Engineer: The target is a DUF488 domain-containing protein: MIKTKSIYDPAEESDGERILVSRFWPRGISKERLSISQWIRYLAPSKTLVQDWKAGGMTWAEYESRYSEEMTAYQEDIETLAKMSDSKTITLLCYESEGDPHCHRHLLKRMIEKKSV

The starting binder is a nanobody, numbered sequentially along its chain: QVKLEESGGGLVQAGRSLRLSCAASEHTGFNYTLGWFRQAPGKERESVAVISGSGSSTSYADSVKGRFTISRDNAKKTLYLQMNSLKPEDTAVYYCAARLGFFSPEWSWGQGTQVTVSS

Computed backbone of the complex, before any changes:
């Protein structure tokens, strides 16, 4: 099972394996507080993609397309996460608030779920 | 410790084909994840195609699907990229790359080979 969660929300036992997929460590959050099992930085969008998104003028559909293109190199990693998710819960963590749909953790979740089917 | 050496680049007319090769000099088992990346002038390096250690799983950038085919010969420790129906936008330096394991952040890179597609 794949969950997505903001790093700012409390860790729960139901989160299972907590995996940080941000490029940088969250400022002001201790390792104890974040309680992650892995930090996989290269599943985060590139700096360029983030900059282009923040600059405006990019649609979310374009962001999705570019993020998917960037993940071409890491399909084996995504397949490995899919296999892990068949036996345990995996929670993907990133900065954006729980209600924010504009975060790569949601795109990555869908990519993993496609490999599990 | 993997050393990668690309060959097969050159100047080619649009609509034609090229085949790139990459020799991997490594004495241990050849089970790395391998890939082709490219970098056009003034642009970031992007992934083109990636193949698993066993050769059973491949992934392609959307811009090359149906035109490019990645393959590997583990006995010869060689990676290939068959590039068909080339377009001017495929013009770039093409890099062979190897990755030693899951969740490893680093790729080992070759020196690159220039592919130029004229209209």

How does it sit?

Analyst: All structures and outcomes here come from scoring computed complexes, and none is measured. The binder lies along the target's helical stretch from Glu69 to Leu81, with CDR3 reaching across to Ile40, on a strand, and Tyr42. CDR1, CDR2 and part of the framework also meet that stretch.

Engineer: The first trial is Arg99Lys. In CDR3, the arginine forms a salt bridge with target Asp77, hydrogen-bonds to Tyr42 and rests against Tyr74. What happens?

Analyst: The modelled interface deteriorates sharply, and no reliable pose emerges. Lysine keeps the charge but probably cannot bridge these partners as arginine's broad, flat guanidinium group does.

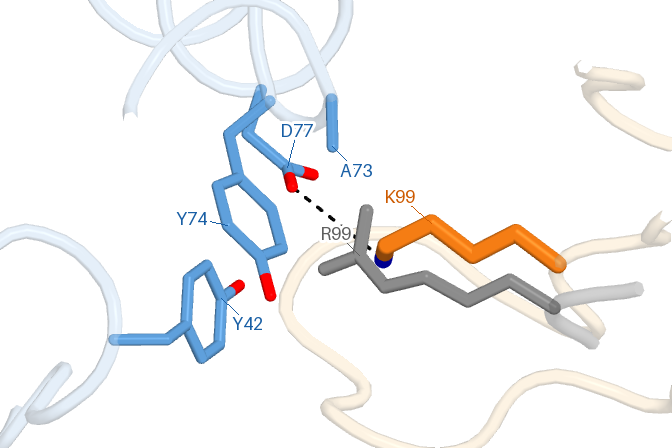
Arg99Lys near target Tyr42, Tyr74 and Asp77, with the old side chain gray, the new one orange and target residues blue. Throughout, dashed lines are the polar contacts of just the one model drawn; the text goes by what most predictions agree on, which may be fewer bonds.

Engineer: What about Phe102Asn + Phe103Thr in CDR3? Phe102 leans on target Glu76, while Phe103 covers Ile40, Asp77, Thr80 and Leu81 and bonds to Tyr42 through its backbone.

Analyst: The pair is strongly disfavored by the calculation, leaving the placement uncertain. Small polar side chains likely leave that largely hydrophobic patch uncovered.

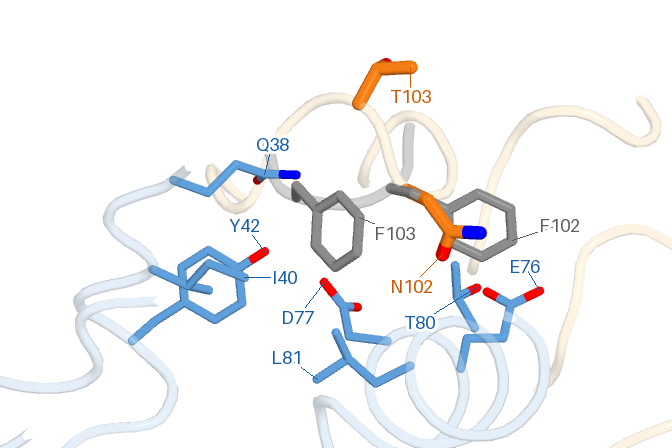
Phe102Asn + Phe103Thr overlaid on the earlier pose, near target Ile40, Glu76, Thr80 and Leu81.

Engineer: Next is Ser57Gly + Arg99Phe. Ser57 in CDR2 grazes target Glu79, and Arg99 pairs with Asp77.

Analyst: This is far inferior by the score, with no dependable pose. Phenylalanine cannot form the salt bridge, a plausible cause, although the glycine may contribute. The starting sequence remains the working design.

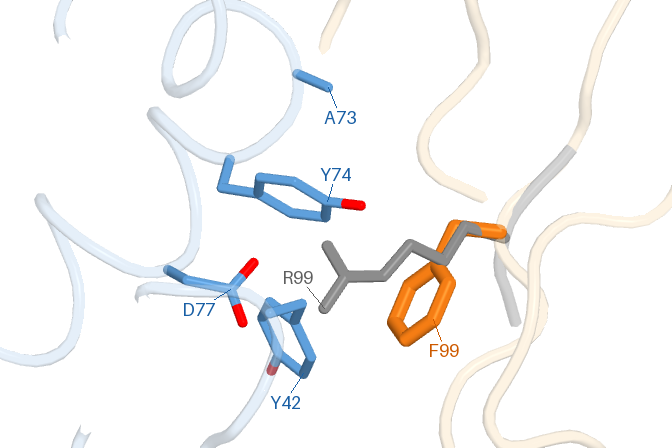
Arg99Phe overlaid on the earlier pose, near target Tyr42, Tyr74 and Asp77.

Engineer: And Ser52Gly + Pro105Thr? Ser52 in CDR2 touches target Glu76, and Pro105 in CDR3 sits against Tyr42.

Analyst: Together they are predicted to weaken binding greatly, and the complex is poorly defined. Adding glycine and removing proline could each loosen a loop, but their effects cannot be separated.

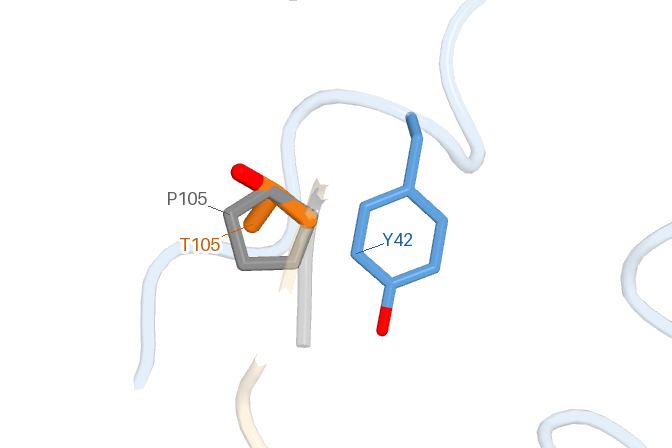
Pro105Thr overlaid on the earlier pose, beside target Tyr42.

Engineer: Thr33Ala removes a CDR1 hydroxyl that hydrogen-bonds to target Glu76. How does it fare?

Analyst: The modelled interface improves, and this becomes the working design. The binder shifts, placing Ala33 against target Ala73. In CDR2, Val50 gains contact with target Thr72, Ser52 meets Gln75, and the Gly53 backbone bonds to Glu76. Framework Phe37 and Ser47 lose their packing on the helix. The smaller side chain seems to let CDR2 settle closer.

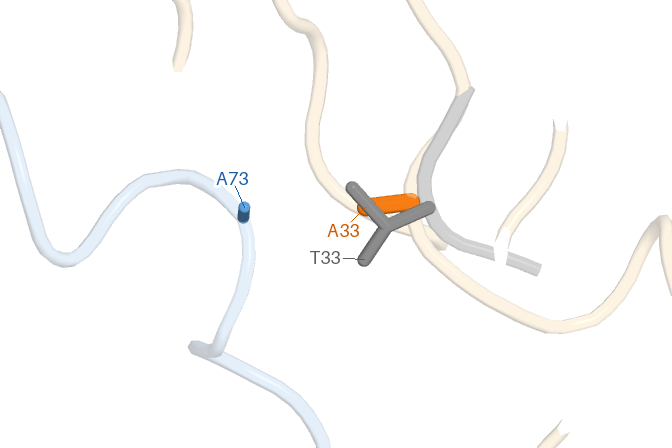
Thr33Ala beside target Ala73, with the old binder overlaid on the new pose.

Engineer: Then comes Asn31Asp + Ser57Thr. Asn31 in CDR1 only brushes target Glu76, and Ser57 now skims Thr72 and Gln75.

Analyst: The calculation heavily disfavors it and finds no convincing pose. Such light contacts explain little, though the aspartate might be repelled by Glu76.

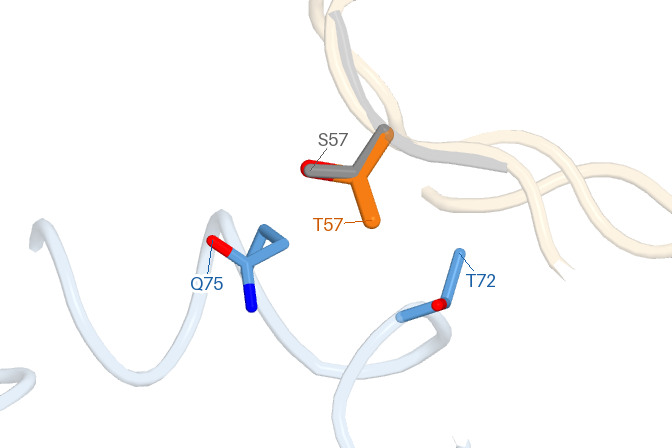
Ser57Thr overlaid on the earlier pose, near target Thr72 and Gln75.

Engineer: What does Val50Ile do, where the valine rests on target Thr72 and Ala73?

Analyst: It is about level by the score and is not kept. Isoleucine touches the same residues, so the extra carbon apparently fits without adding much.

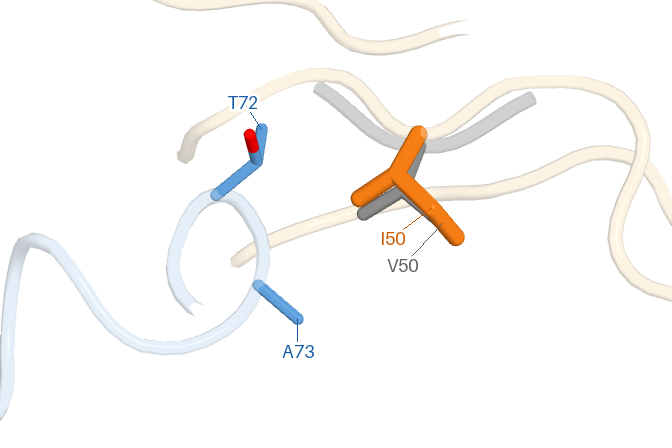
Val50Ile against target Thr72 and Ala73.

Engineer: Consider Ser57His + Ser59Ala in CDR2. Ser57 is barely in reach of target Thr72 and Gln75, and Ser59 lies against Glu69 and Thr72.

Analyst: Predicted binding is essentially unchanged, so the working design stays. His57 packs against target Gln75 and hydrogen-bonds to it, Ala59 keeps the serine's contacts, and the binder's Ser104 gains a backbone bond to Tyr42. Exposed hydrogen bonds may gain little because they replace bonds to water.

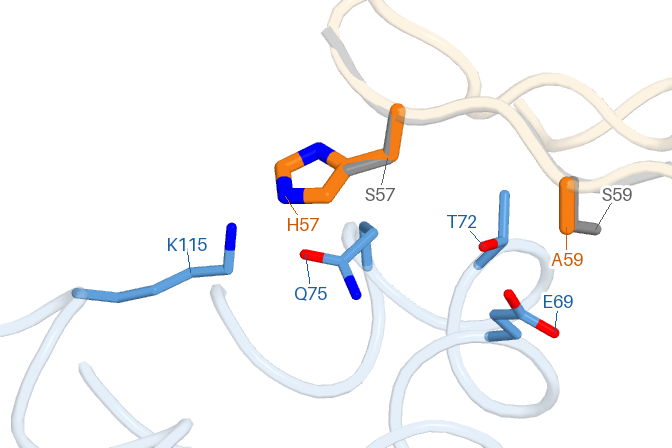
Ser57His + Ser59Ala near target Glu69, Thr72 and Gln75.

Engineer: How about Ser52Pro + Ser59Tyr? Ser52 contacts target Gln75, and Ser59 contacts Glu69 and Thr72.

Analyst: These changes are expected to reduce affinity severely, and no pose is trustworthy. Proline could distort CDR2, or tyrosine could crowd the helix.

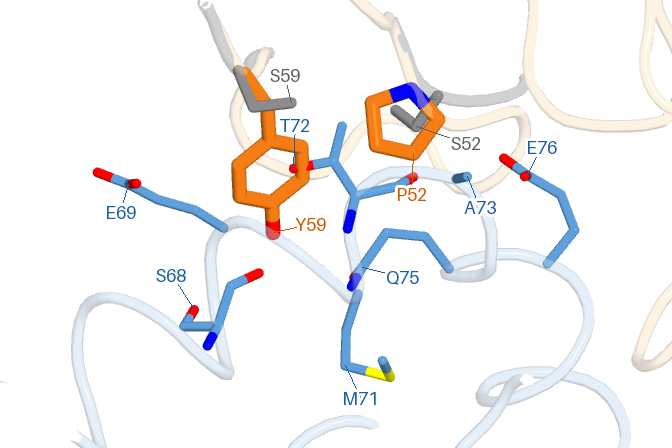
Ser52Pro + Ser59Tyr overlaid on the earlier pose, near target Glu69, Thr72 and Gln75.

Engineer: Now Ser54Gly + Trp107Phe. Ser54 in CDR2 makes a backbone hydrogen bond to target Glu76, and Trp107 in CDR3 lies on Ala73.

Analyst: The modelled interface deteriorates markedly. Gly54 keeps the backbone bond, but Phe107 only grazes target Tyr74, and the binder's Asp62 comes near the like-charged Glu69. Lost packing and repulsion are plausible causes, though neither change is isolated.

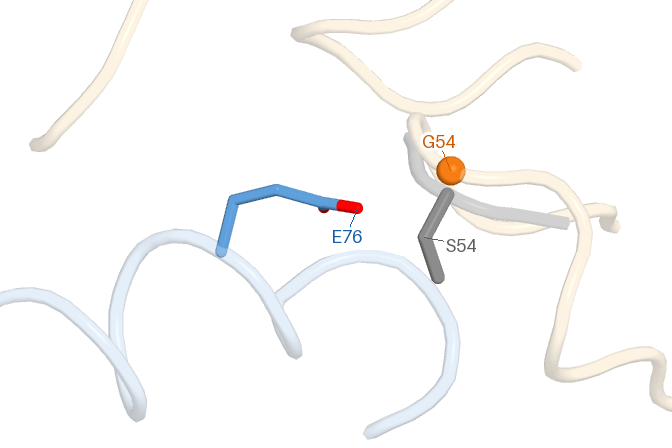
Ser54Gly beside target Glu76.

Engineer: What of Phe102Trp + Phe103Leu? Phe102 touches target Glu76, while Phe103 covers Ile40, Asp77, Thr80 and Leu81, with backbone bonds to Tyr42 and Asp77.

Analyst: The pair is predicted to strengthen binding, and both changes enter the working design. Trp102 takes over the patch Phe103 covered, while Leu103 rests on target Ile40. The broad indole ring probably suits that surface, with the smaller neighbor leaving it room.

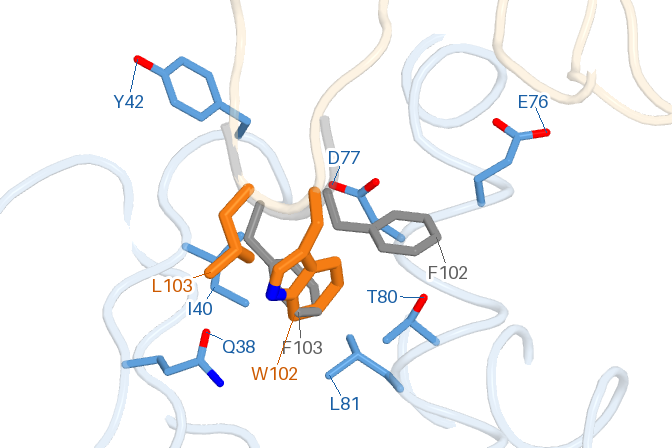
Phe102Trp + Phe103Leu near target Ile40, Asp77, Thr80 and Leu81.

Engineer: Next is Val50Ile + Ile51Val in CDR2. Val50 sits on target Thr72 and Ala73, and Ile51 hardly reaches Thr72.

Analyst: This is superior by the score and is carried forward. Both positions keep their contacts, and the binder's Tyr32 now packs against target Glu76, suggesting a subtle loop adjustment. Val50Ile alone was neutral, but with a different CDR3, so neither change can take sole credit.

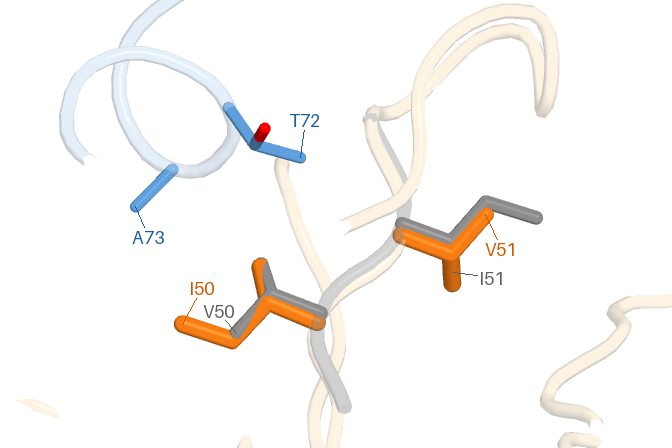
Val50Ile + Ile51Val near target Thr72 and Ala73.

Engineer: And Trp102Phe by itself? The tryptophan spans target Ile40, Asp77, Thr80 and Leu81.

Analyst: It is expected to reduce affinity substantially. Phe102 reaches only target Thr80. Leu103 loses its packing on Ile40 and a backbone bond to Tyr42, and Tyr32 leaves Glu76. With leucine next door, the larger ring appears necessary to fill the patch and seat the loop.

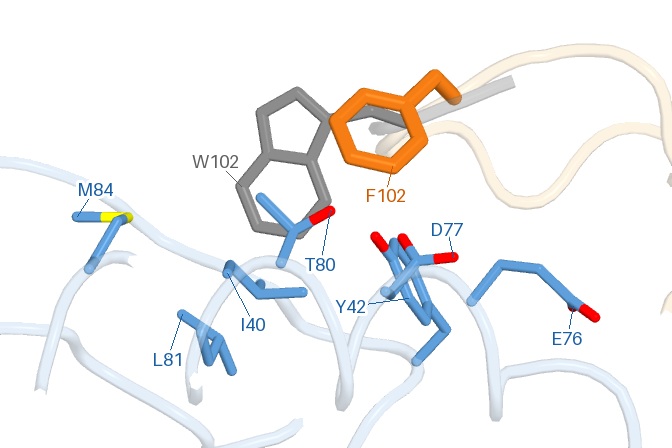
Trp102Phe near target Ile40, Asp77, Thr80 and Leu81.

Engineer: What about Gly53Leu + Trp102Leu? The Gly53 backbone bonds to target Glu76, and Trp102 covers the patch around Leu81.

Analyst: The result is much inferior by the score, with no settled pose. Leucine likely covers too little at 102, and a side chain at 53 may also obstruct the approach to Glu76.

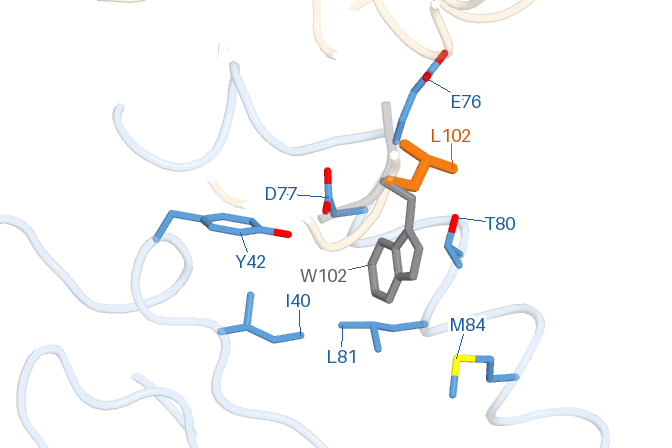
Trp102Leu near target Ile40, Asp77, Thr80 and Leu81.

Engineer: Then Ala33Met + Trp102Phe, where Ala33 meets target Ala73 and Trp102 fills that same patch?

Analyst: The calculation strongly disfavors it and cannot place the binder reliably. Trp102Phe already fared badly alone, so crowding by methionine is possible but unproven.

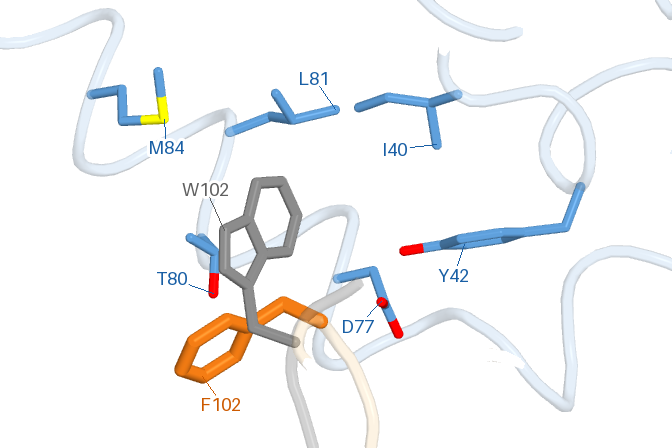
Trp102Phe overlaid on the earlier pose, near target Ile40, Asp77, Thr80 and Leu81.

Engineer: What does Ser52Pro do alone, replacing the serine against target Gln75?

Analyst: It is predicted to weaken binding drastically, with no credible pose. Proline restricts the backbone and may disturb the neighboring Gly53 bond to target Glu76. It could also account for the earlier result with Ser59Tyr.

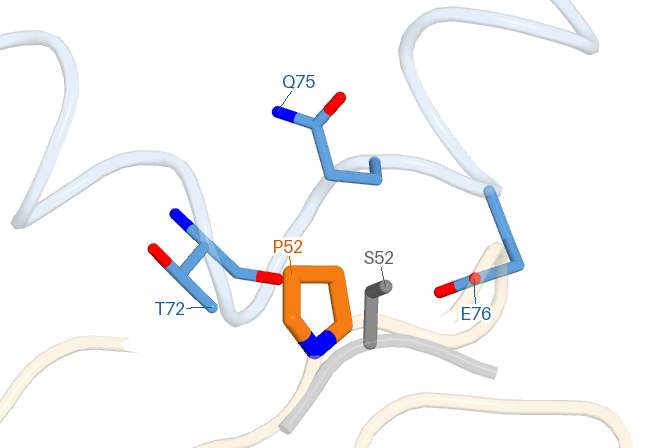
Ser52Pro overlaid on the earlier pose, near target Thr72, Gln75 and Glu76.

Engineer: Which design comes out best overall?

Analyst: The one carrying Thr33Ala + Val50Ile + Ile51Val + Phe102Trp + Phe103Leu, which is far superior to the start by the score and has a confidently modelled interface: QVKLEESGGGLVQAGRSLRLSCAASEHTGFNYALGWFRQAPGKERESVAIVSGSGSSTSYADSVKGRFTISRDNAKKTLYLQMNSLKPEDTAVYYCAARLGWLSPEWSWGQGTQVTVSS

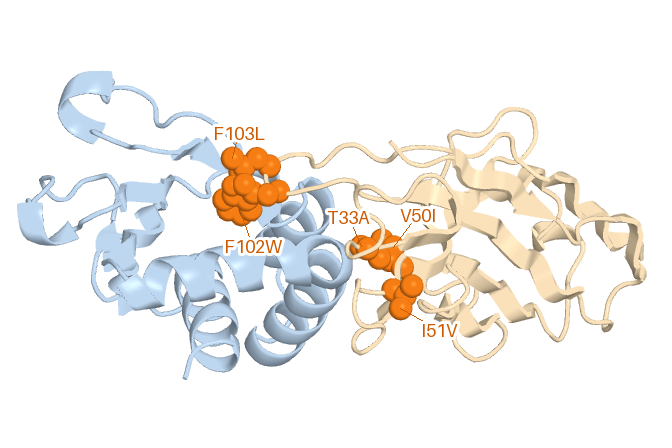
The final complex, with the target pale blue, the binder pale orange and side chains that differ from the start as orange spheres.

Engineer: So what does this target want from a binder?

Analyst: The predictions favor a large aromatic over target Ile40, Asp77, Thr80 and Leu81, best supplied here by Trp102 beside Leu103. They favor arginine at binder position 99 to pair with target Asp77, since even lysine cannot stand in. Against target Thr72 and Ala73, they favor a small Ala33 and a branched hydrophobic residue at 50, with the Gly53 backbone bonding to Glu76.

The binder's Pro105 on target Tyr42 and Trp107 on Ala73 look worth keeping, though they were changed only in pairs. Framework Lys65 also forms a modelled salt bridge with target Glu69. The predictions argue against proline at 52, smaller side chains at 102 beside Leu103, and making both 102 and 103 polar. More tentatively, they discourage acidic residues near the target's Glu69 and Glu76.